Interviewer: The target is an ATPase (AAA superfamily)-like protein from Bifidobacterium, possibly just one domain of it.

Target sequence: MESADQLFTSQYRGNLYENMVVVEIVKRYQALGREPKLFYWRDSNKKEIDLIIEKGGRPLYAVEVKSSSSFNPKSFEILEDLAPDFGLPVDNRFVVYGGDESFATSHGQVIGITDLGRLVG

Starting nanobody, numbered sequentially: QVQLQESGGGSVQPGGSLTLSCAASGYDSRITHMGWFRQAPGKENEGVAAIKISDDSTTYADSVKGRFTISRDNAKDTVYLRMNSLKPEDTAIYYCASLATFGGRLNIWYYWGQGTQVTVSS

The predicted pose of the binder on its target:
């Protein structure tokens, strides 16, 4: 029997923004006739990556989702910690946020909600 | 693909009752649950109730336990939310949604209706 937290909110910590971003990513793949291979990651120390996108049986992108319309560089901290374990270079580390502008940083790529097509690999 | 359409919203006085309906059309073998979410003005969207397709087991948010009941009618592809003892804080847009599992690991509330307004006021 699933708890309310696990069913409604525990994967996404009490809000649906992450859920809706992932839905939009899936729709972008499906528009090209493809089914994406996605998973959520949590290690034994309870560190989490919101979304891993796979291609060809291996990790391709690691994604963190933030609802703020203002980008916070600290949003890359968990990706810097965990993405190397997946063999993912800086260019394949993404922060999706609530703002409109997309740009690269020394820590990875920042993607606004209008540019989610960049996550279709 | 699945489409969801809510109905049954409206205005009631505190202590009143309403039943919401969600008609589902289409098919997706990945769907494991149907559920209801709500969003009150100025607040985040929150889960209200869900029903598991495989065995009809139900899950409720603490704020609605004992007052709301989710059920479904397989013959009509319809999910219901019966709401009793309504309070002003139950005022919200109510959304029907389907939980789908991708790759056997990732659970996403993937299909959503357009919502139906419930207003509880004196």
């Amino acid at each position: 029997m699933e708890s309310a937290d696990q069913l409604f909110t525990s994967q996404y910590r009490g809000n649906l923004y992450e859920n809706m971003v992932v839905v939009e990513i899936v729709k972008r793949y499906q528009a090209l006739g493809r089914e994406p291979k996605l998973f959520y990651w949590r290690d034994s120390n309870k560190k989490e990556i919101d979304l891993i996108i796979e291609k060809g049986g291996r990790p391709l992108y690691a994604v963190e989702v933030k609802s703020s319309s203002s980008f916070n560089p600290k949003s890359f901290e968990i990706l810097e910690d965990l993405a190397p374990d997946f063999g993912l270079p800086v260019d394949n580390r993404f922060v999706v946020y609530g703002g409109d502008e997309s740009f690269a940083t020394s820590h990875g790529q920042v993607i606004g909600i209008t540019d989610l097509g960049r996550l279709v690999g | 693909q699945v489409q969801l359409q809510e109905s049954g919203g409206g205005s009631v006085q505190p202590g009143g009752s309403l039943t919401l309906s969600c008609a589902a059309s289409g098919y997706d073998s990945r769907i494991t649950h149907m559920g209801w979410f709500r969003q009150a003005p100025g607040k985040e969207n929150e889960g209200v109730a869900a029903i598991k397709i495989s065995d009809d087991s139900t899950t409720y948010a603490d704020s609605v336990k004992g007052r709301f009941t989710i059920s479904r009618d397989n013959a009509k592809d319809t999910v219901y939310l019966r709401m009793n003892s309504l309070k002003p804080e139950d005022t919200a847009i109510y959304y029907c949604a389907s939980l789908a599992t991708f790759g056997g690991r990732l659970n996403i509330w993937y299909y959503w209706g357009q919502g139906t307004q419930v207003t509880v006021s004196s």

Designer: The structures are all computed, so every effect on binding is a prediction rather than a measurement.

Interviewer: Does Y110E in the nanobody improve complementarity with the target?

Designer: No, predicted binding worsens. Y110, in CDR3, rests against the target's helical V23 and V26 and hydrogen-bonds to its Q30. With glutamate there is no reliable pose, probably because a charge suits those valines poorly.

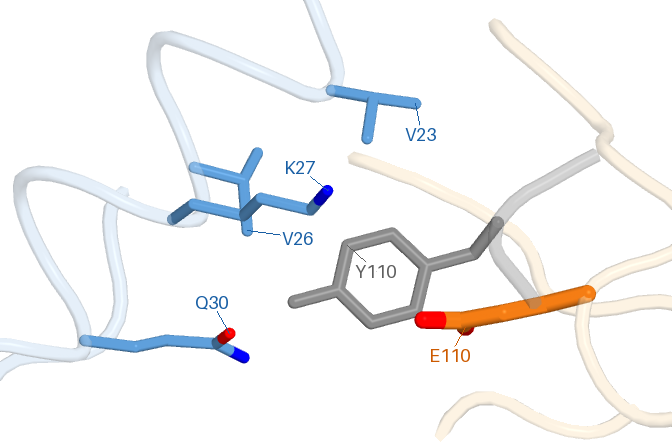
Y110E beside target V23, V26, K27 and Q30, with the old side chain gray, the new orange and target residues blue. Each close-up shows one of several predicted models, with close polar atoms joined by dashes; the discussion ignores those that don't recur across predictions.

Interviewer: Would you expect I108W to destabilise the complex?

Designer: Yes, it is likely destabilised. I108, also in CDR3, touches the target's V22. The tryptophan variant cannot be docked with confidence, suggesting that the double ring is too bulky here.

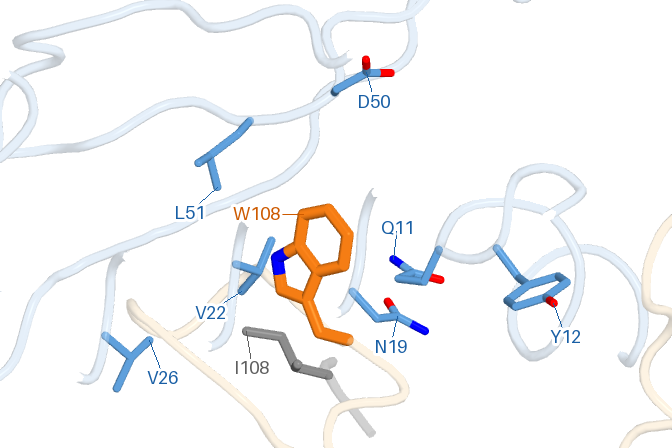
I108W with target N19, V22, V26 and L51.

Interviewer: So if I introduce I108L, does binding go down?

Designer: No, it is predicted to go up. Leucine keeps the contact with target V22 and adds V23, although the binder's R30 loses its salt bridge to target E35. Branching farther from the backbone seems to fit this helix better. This variant becomes the parent.

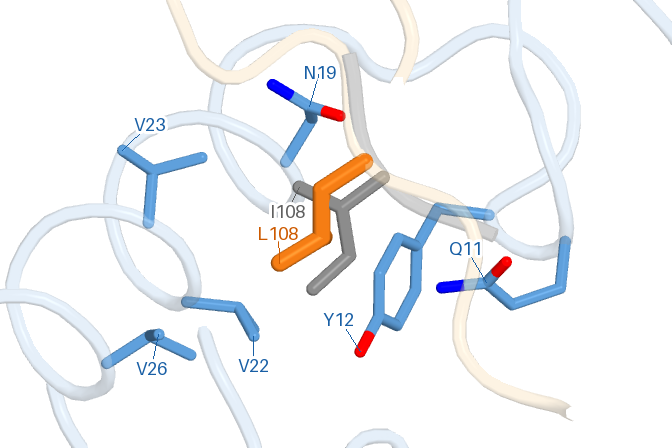
I108L with target N19, V22, V23 and V26.

Interviewer: Does Y110N make for a better fit?

Designer: No, modelled binding is far worse. The parent's tyrosine lies across target V23, V26 and K27, whereas asparagine yields no dependable pose. A small polar group presumably cannot cover that surface.

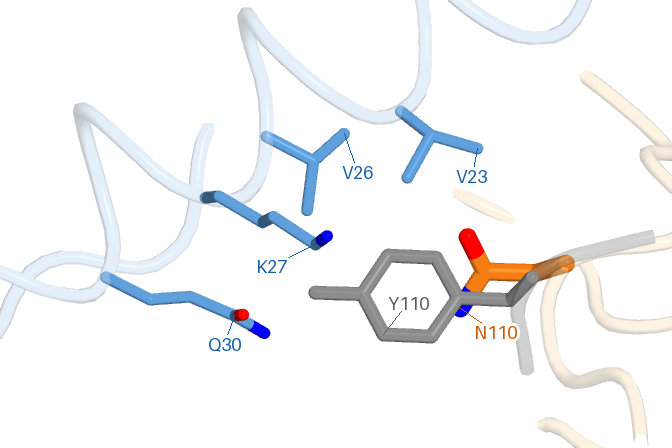
Y110N with target V23, V26, K27 and Q30.

Interviewer: Would Y110H destabilise the complex?

Designer: Yes, that is the prediction. Of those three target residues, histidine holds only V26. The R30 salt bridge returns, while the binder's R105 leaves target F39. A smaller, more polar ring appears to be an incomplete substitute.

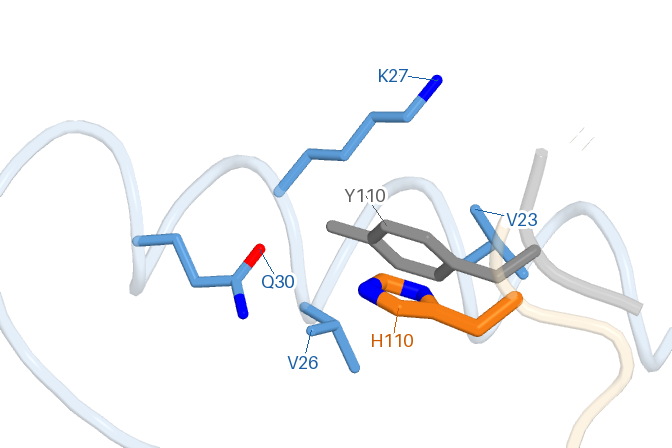
Y110H with target V23, V26, K27 and Q30.

Interviewer: If I introduce L106I, does binding drop?

Designer: No, computed binding rises, and we carry the change forward. This CDR3 residue trades contacts with target Q11 and L38 for one with Y12. Isoleucine may sit well against that aromatic ring, but the exchange alone doesn't explain the gain.

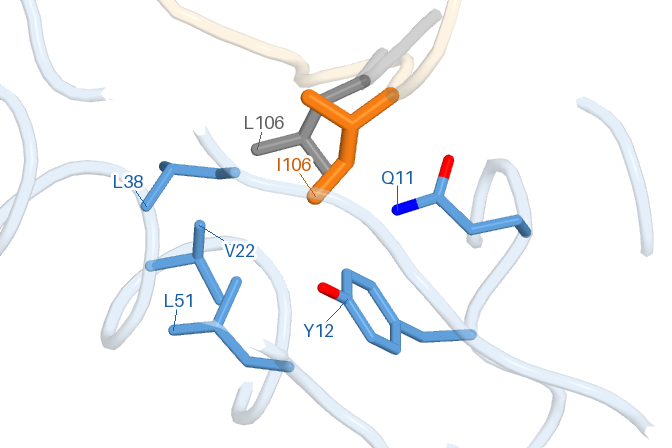
L106I with target Q11, Y12 and L38.

Interviewer: Does T101S improve complementarity?

Designer: Predicted binding does improve, so serine joins the parent. Neither side chain at this CDR3 position touches the target consistently, which leaves the contacts unable to say why.

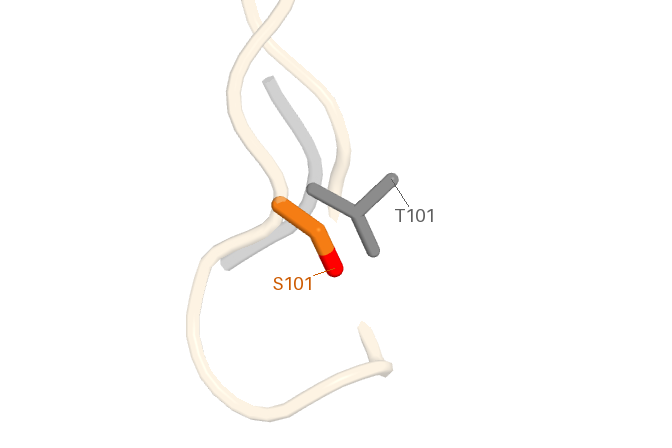
T101S, with no target residue near enough to draw.

Interviewer: Would you expect W109N to destabilise the complex?

Designer: Yes, it is likely much less stable. W109 in CDR3 packs against target L7 and F8 and hydrogen-bonds to the L7 backbone, while its own backbone bonds to target N19. Asparagine leaves no trustworthy pose. I infer that tryptophan is an anchor, supplying both a broad nonpolar face and a hydrogen-bond donor.

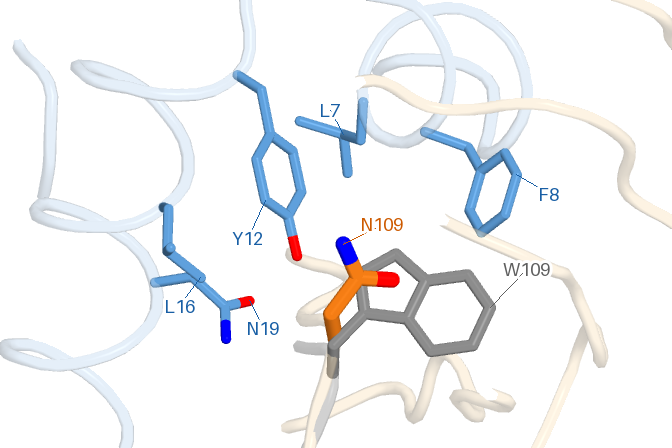
W109N with target L7, F8, L16 and N19.

Interviewer: With T59I, does binding go down?

Designer: No, it holds roughly steady in the prediction, and the parent stays. T59 in CDR2 contacts target A4 and L7. Isoleucine keeps both and also reaches E2, but a nonpolar group probably gains little beside a glutamate.

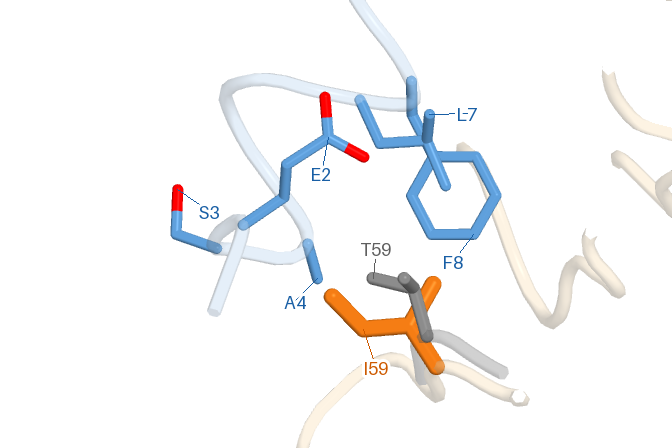
T59I with target E2, A4 and L7.

Interviewer: Does K52R improve the match to the target?

Designer: No, predicted binding is essentially unchanged, so we keep lysine. K52 in CDR2 only grazes the target's loop residue E2, while arginine forms a salt bridge with it. Water may compete for those charges enough to cancel the benefit.

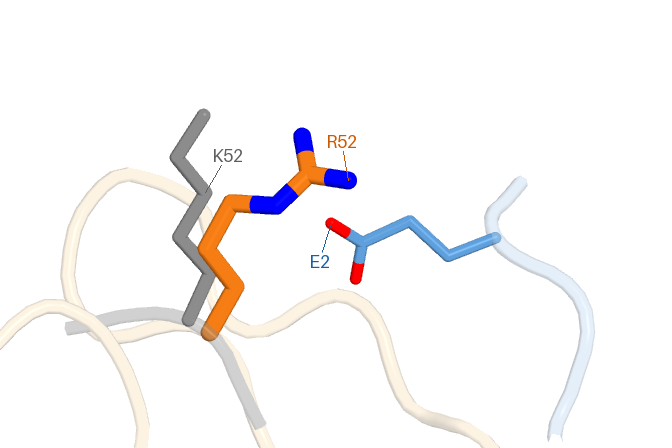
K52R with target E2.

Interviewer: Would R30K destabilise the complex?

Designer: No, stability likely stays about the same. In the current parent, R30 in CDR1 pairs with target E35, whereas lysine makes no lasting contact. That bridge therefore seems to contribute little. The parent retains arginine.

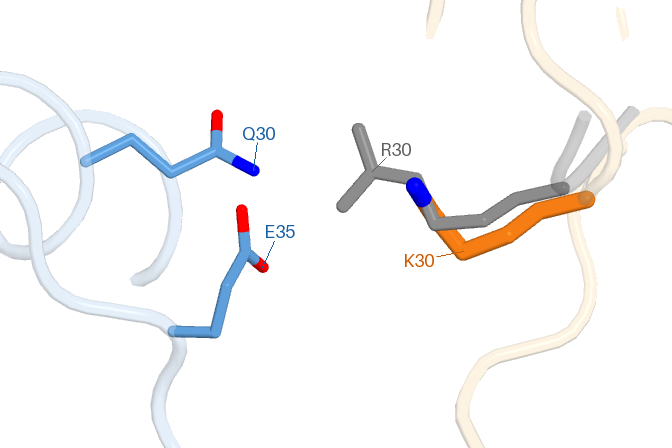
R30K with target Q30 and E35.

Interviewer: So if I introduce Y110F, does binding fall?

Designer: No, it is predicted to rise, making this the new parent. Phenylalanine gives up the hydrogen bond to target Q30 but still covers V23, V26 and K27, so the ring appears to matter more than the hydroxyl.

Nearby, the binder's G104 gains a backbone-to-backbone hydrogen bond with the target's strand residue Y40, and R105 and I106 settle against Y40 too. R105 loses its contact with target F39 and a salt bridge to E54. This rearrangement may contribute to the gain.

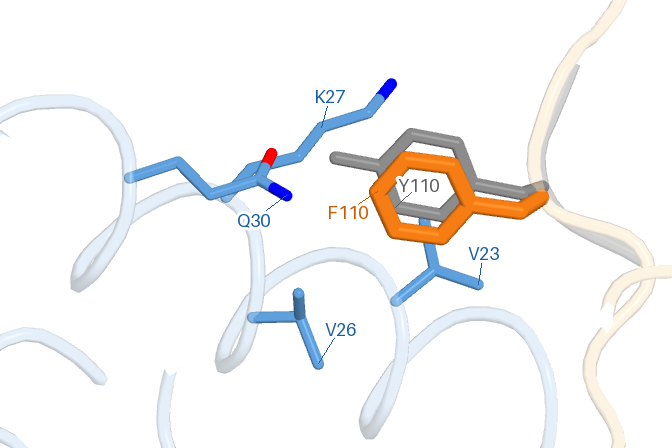
Y110F with target V23, V26, K27 and Q30.

Interviewer: Does T32I improve complementarity?

Designer: No, modelled binding hardly changes, and we leave it out. Neither residue at this CDR1 position engages the target steadily. The binder's A50 loses contact with target L7, at no apparent cost.

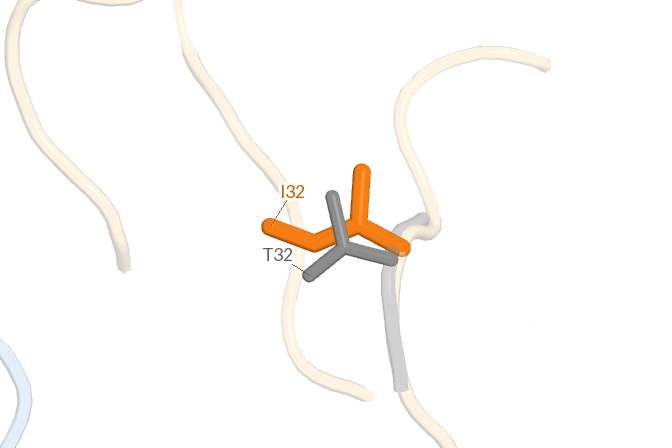
T32I, with no target residue within drawing range.

Interviewer: Would you expect A100V to destabilise the complex?

Designer: No, stability is likely much the same, so alanine stays. This CDR3 position has no sustained target contact either way, and the extra methyl groups presumably find nothing to grip.

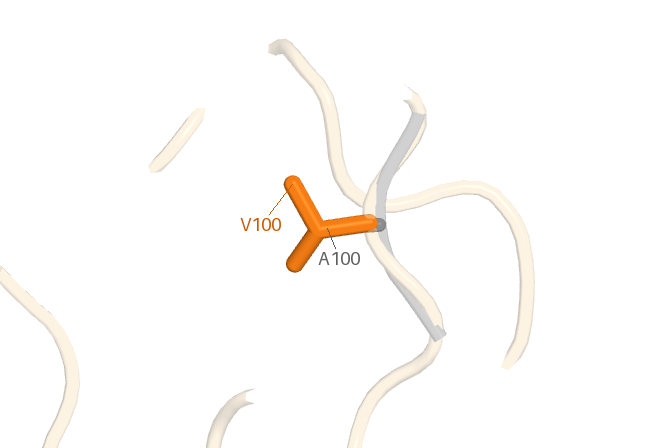
A100V, with no target residue close enough to show.

Interviewer: If I introduce L108M, does binding go down?

Designer: Yes, predicted binding drops sharply. Leucine sits against target N19, V22 and V23, while methionine keeps only V23 and picks up Q11.

The whole pose shifts. The binder loses the G104 bond to target Y40, along with the A50 contact to L7 and the I106 contact to L38. Its Q1 now meets target Q30 and E35, and its D28 comes close to the like-charged E35. Leucine's compact, branched shape may hold the loop in a way flexible methionine cannot.

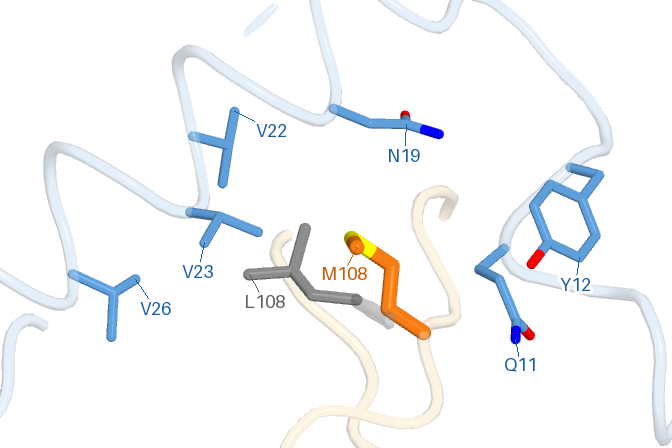
L108M with target Q11, N19, V22 and V23.

Interviewer: Does A50M give a better fit?

Designer: No, computed binding is about level, and the parent stands. Methionine at this CDR2 position touches target L7 and F8, as alanine does. However, the binder's H33 and W109 stop packing against L7, and W109 loses its hydrogen bond there. The added bulk seems merely to displace its neighbours.

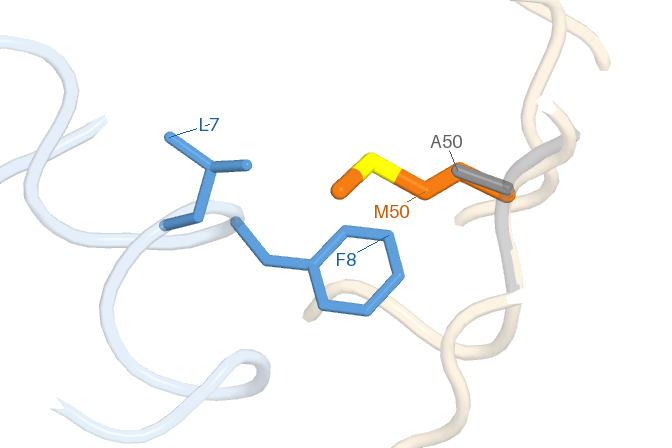
A50M with target L7 and F8.

Interviewer: Would you expect F110L to destabilise the complex?

Designer: Yes, it is likely destabilised severely, so we keep phenylalanine. The ring spans target V23, V26 and K27, but leucine gives no convincing pose. Being hydrophobic is apparently not enough without a broad, flat face.

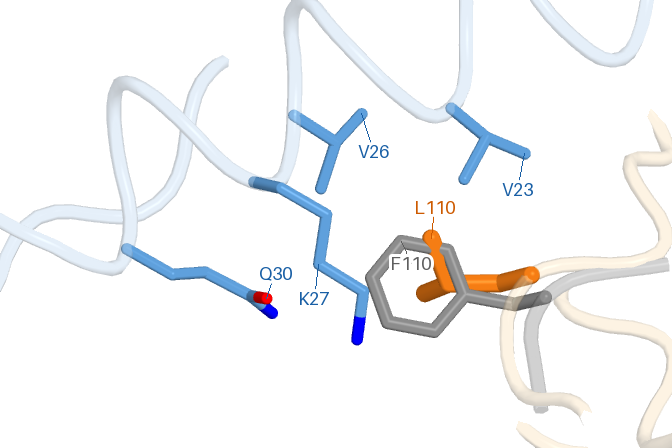
F110L with target V23, V26, K27 and Q30.

Interviewer: Which design comes out best overall?

Designer: The one carrying T101S/L106I/I108L/Y110F. It is predicted to bind far better than the starting nanobody, with a confidently modelled interface.

Final sequence: QVQLQESGGGSVQPGGSLTLSCAASGYDSRITHMGWFRQAPGKENEGVAAIKISDDSTTYADSVKGRFTISRDNAKDTVYLRMNSLKPEDTAIYYCASLASFGGRINLWFYWGQGTQVTVSS

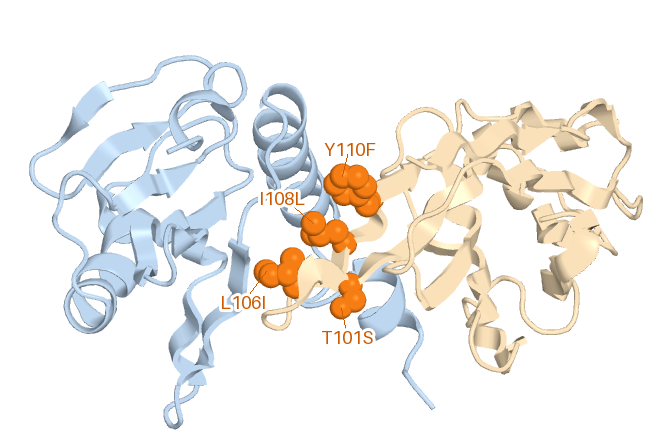
The whole final complex, with the target pale blue, the binder pale orange and side chains that differ from the start as orange spheres.

Interviewer: What does this target want from a binder?

Designer: The predictions favor closely fitted nonpolar side chains on its helices, mainly from CDR3. They favor leucine at 108 against target N19, V22 and V23, tryptophan at 109 against L7 and F8, and phenylalanine at 110 across V23, V26 and K27. Isoleucine is preferred at 106, where it ends up against target L38, F39 and Y40, beside the backbone bond from the binder's G104. Serine at 101 helps for reasons that remain unclear.

The binder's framework residues F37, N45 and W112 cover target L16, with F37 also on F8 and W112 on M20, though none is varied here.

The modelling argues against tryptophan or methionine at 108, asparagine at 109, and charged, small polar or non-aromatic residues at 110. Salt bridges to target E2 or E35, and extra bulk at binder positions 32, 50, 59 or 100, offer little predicted gain.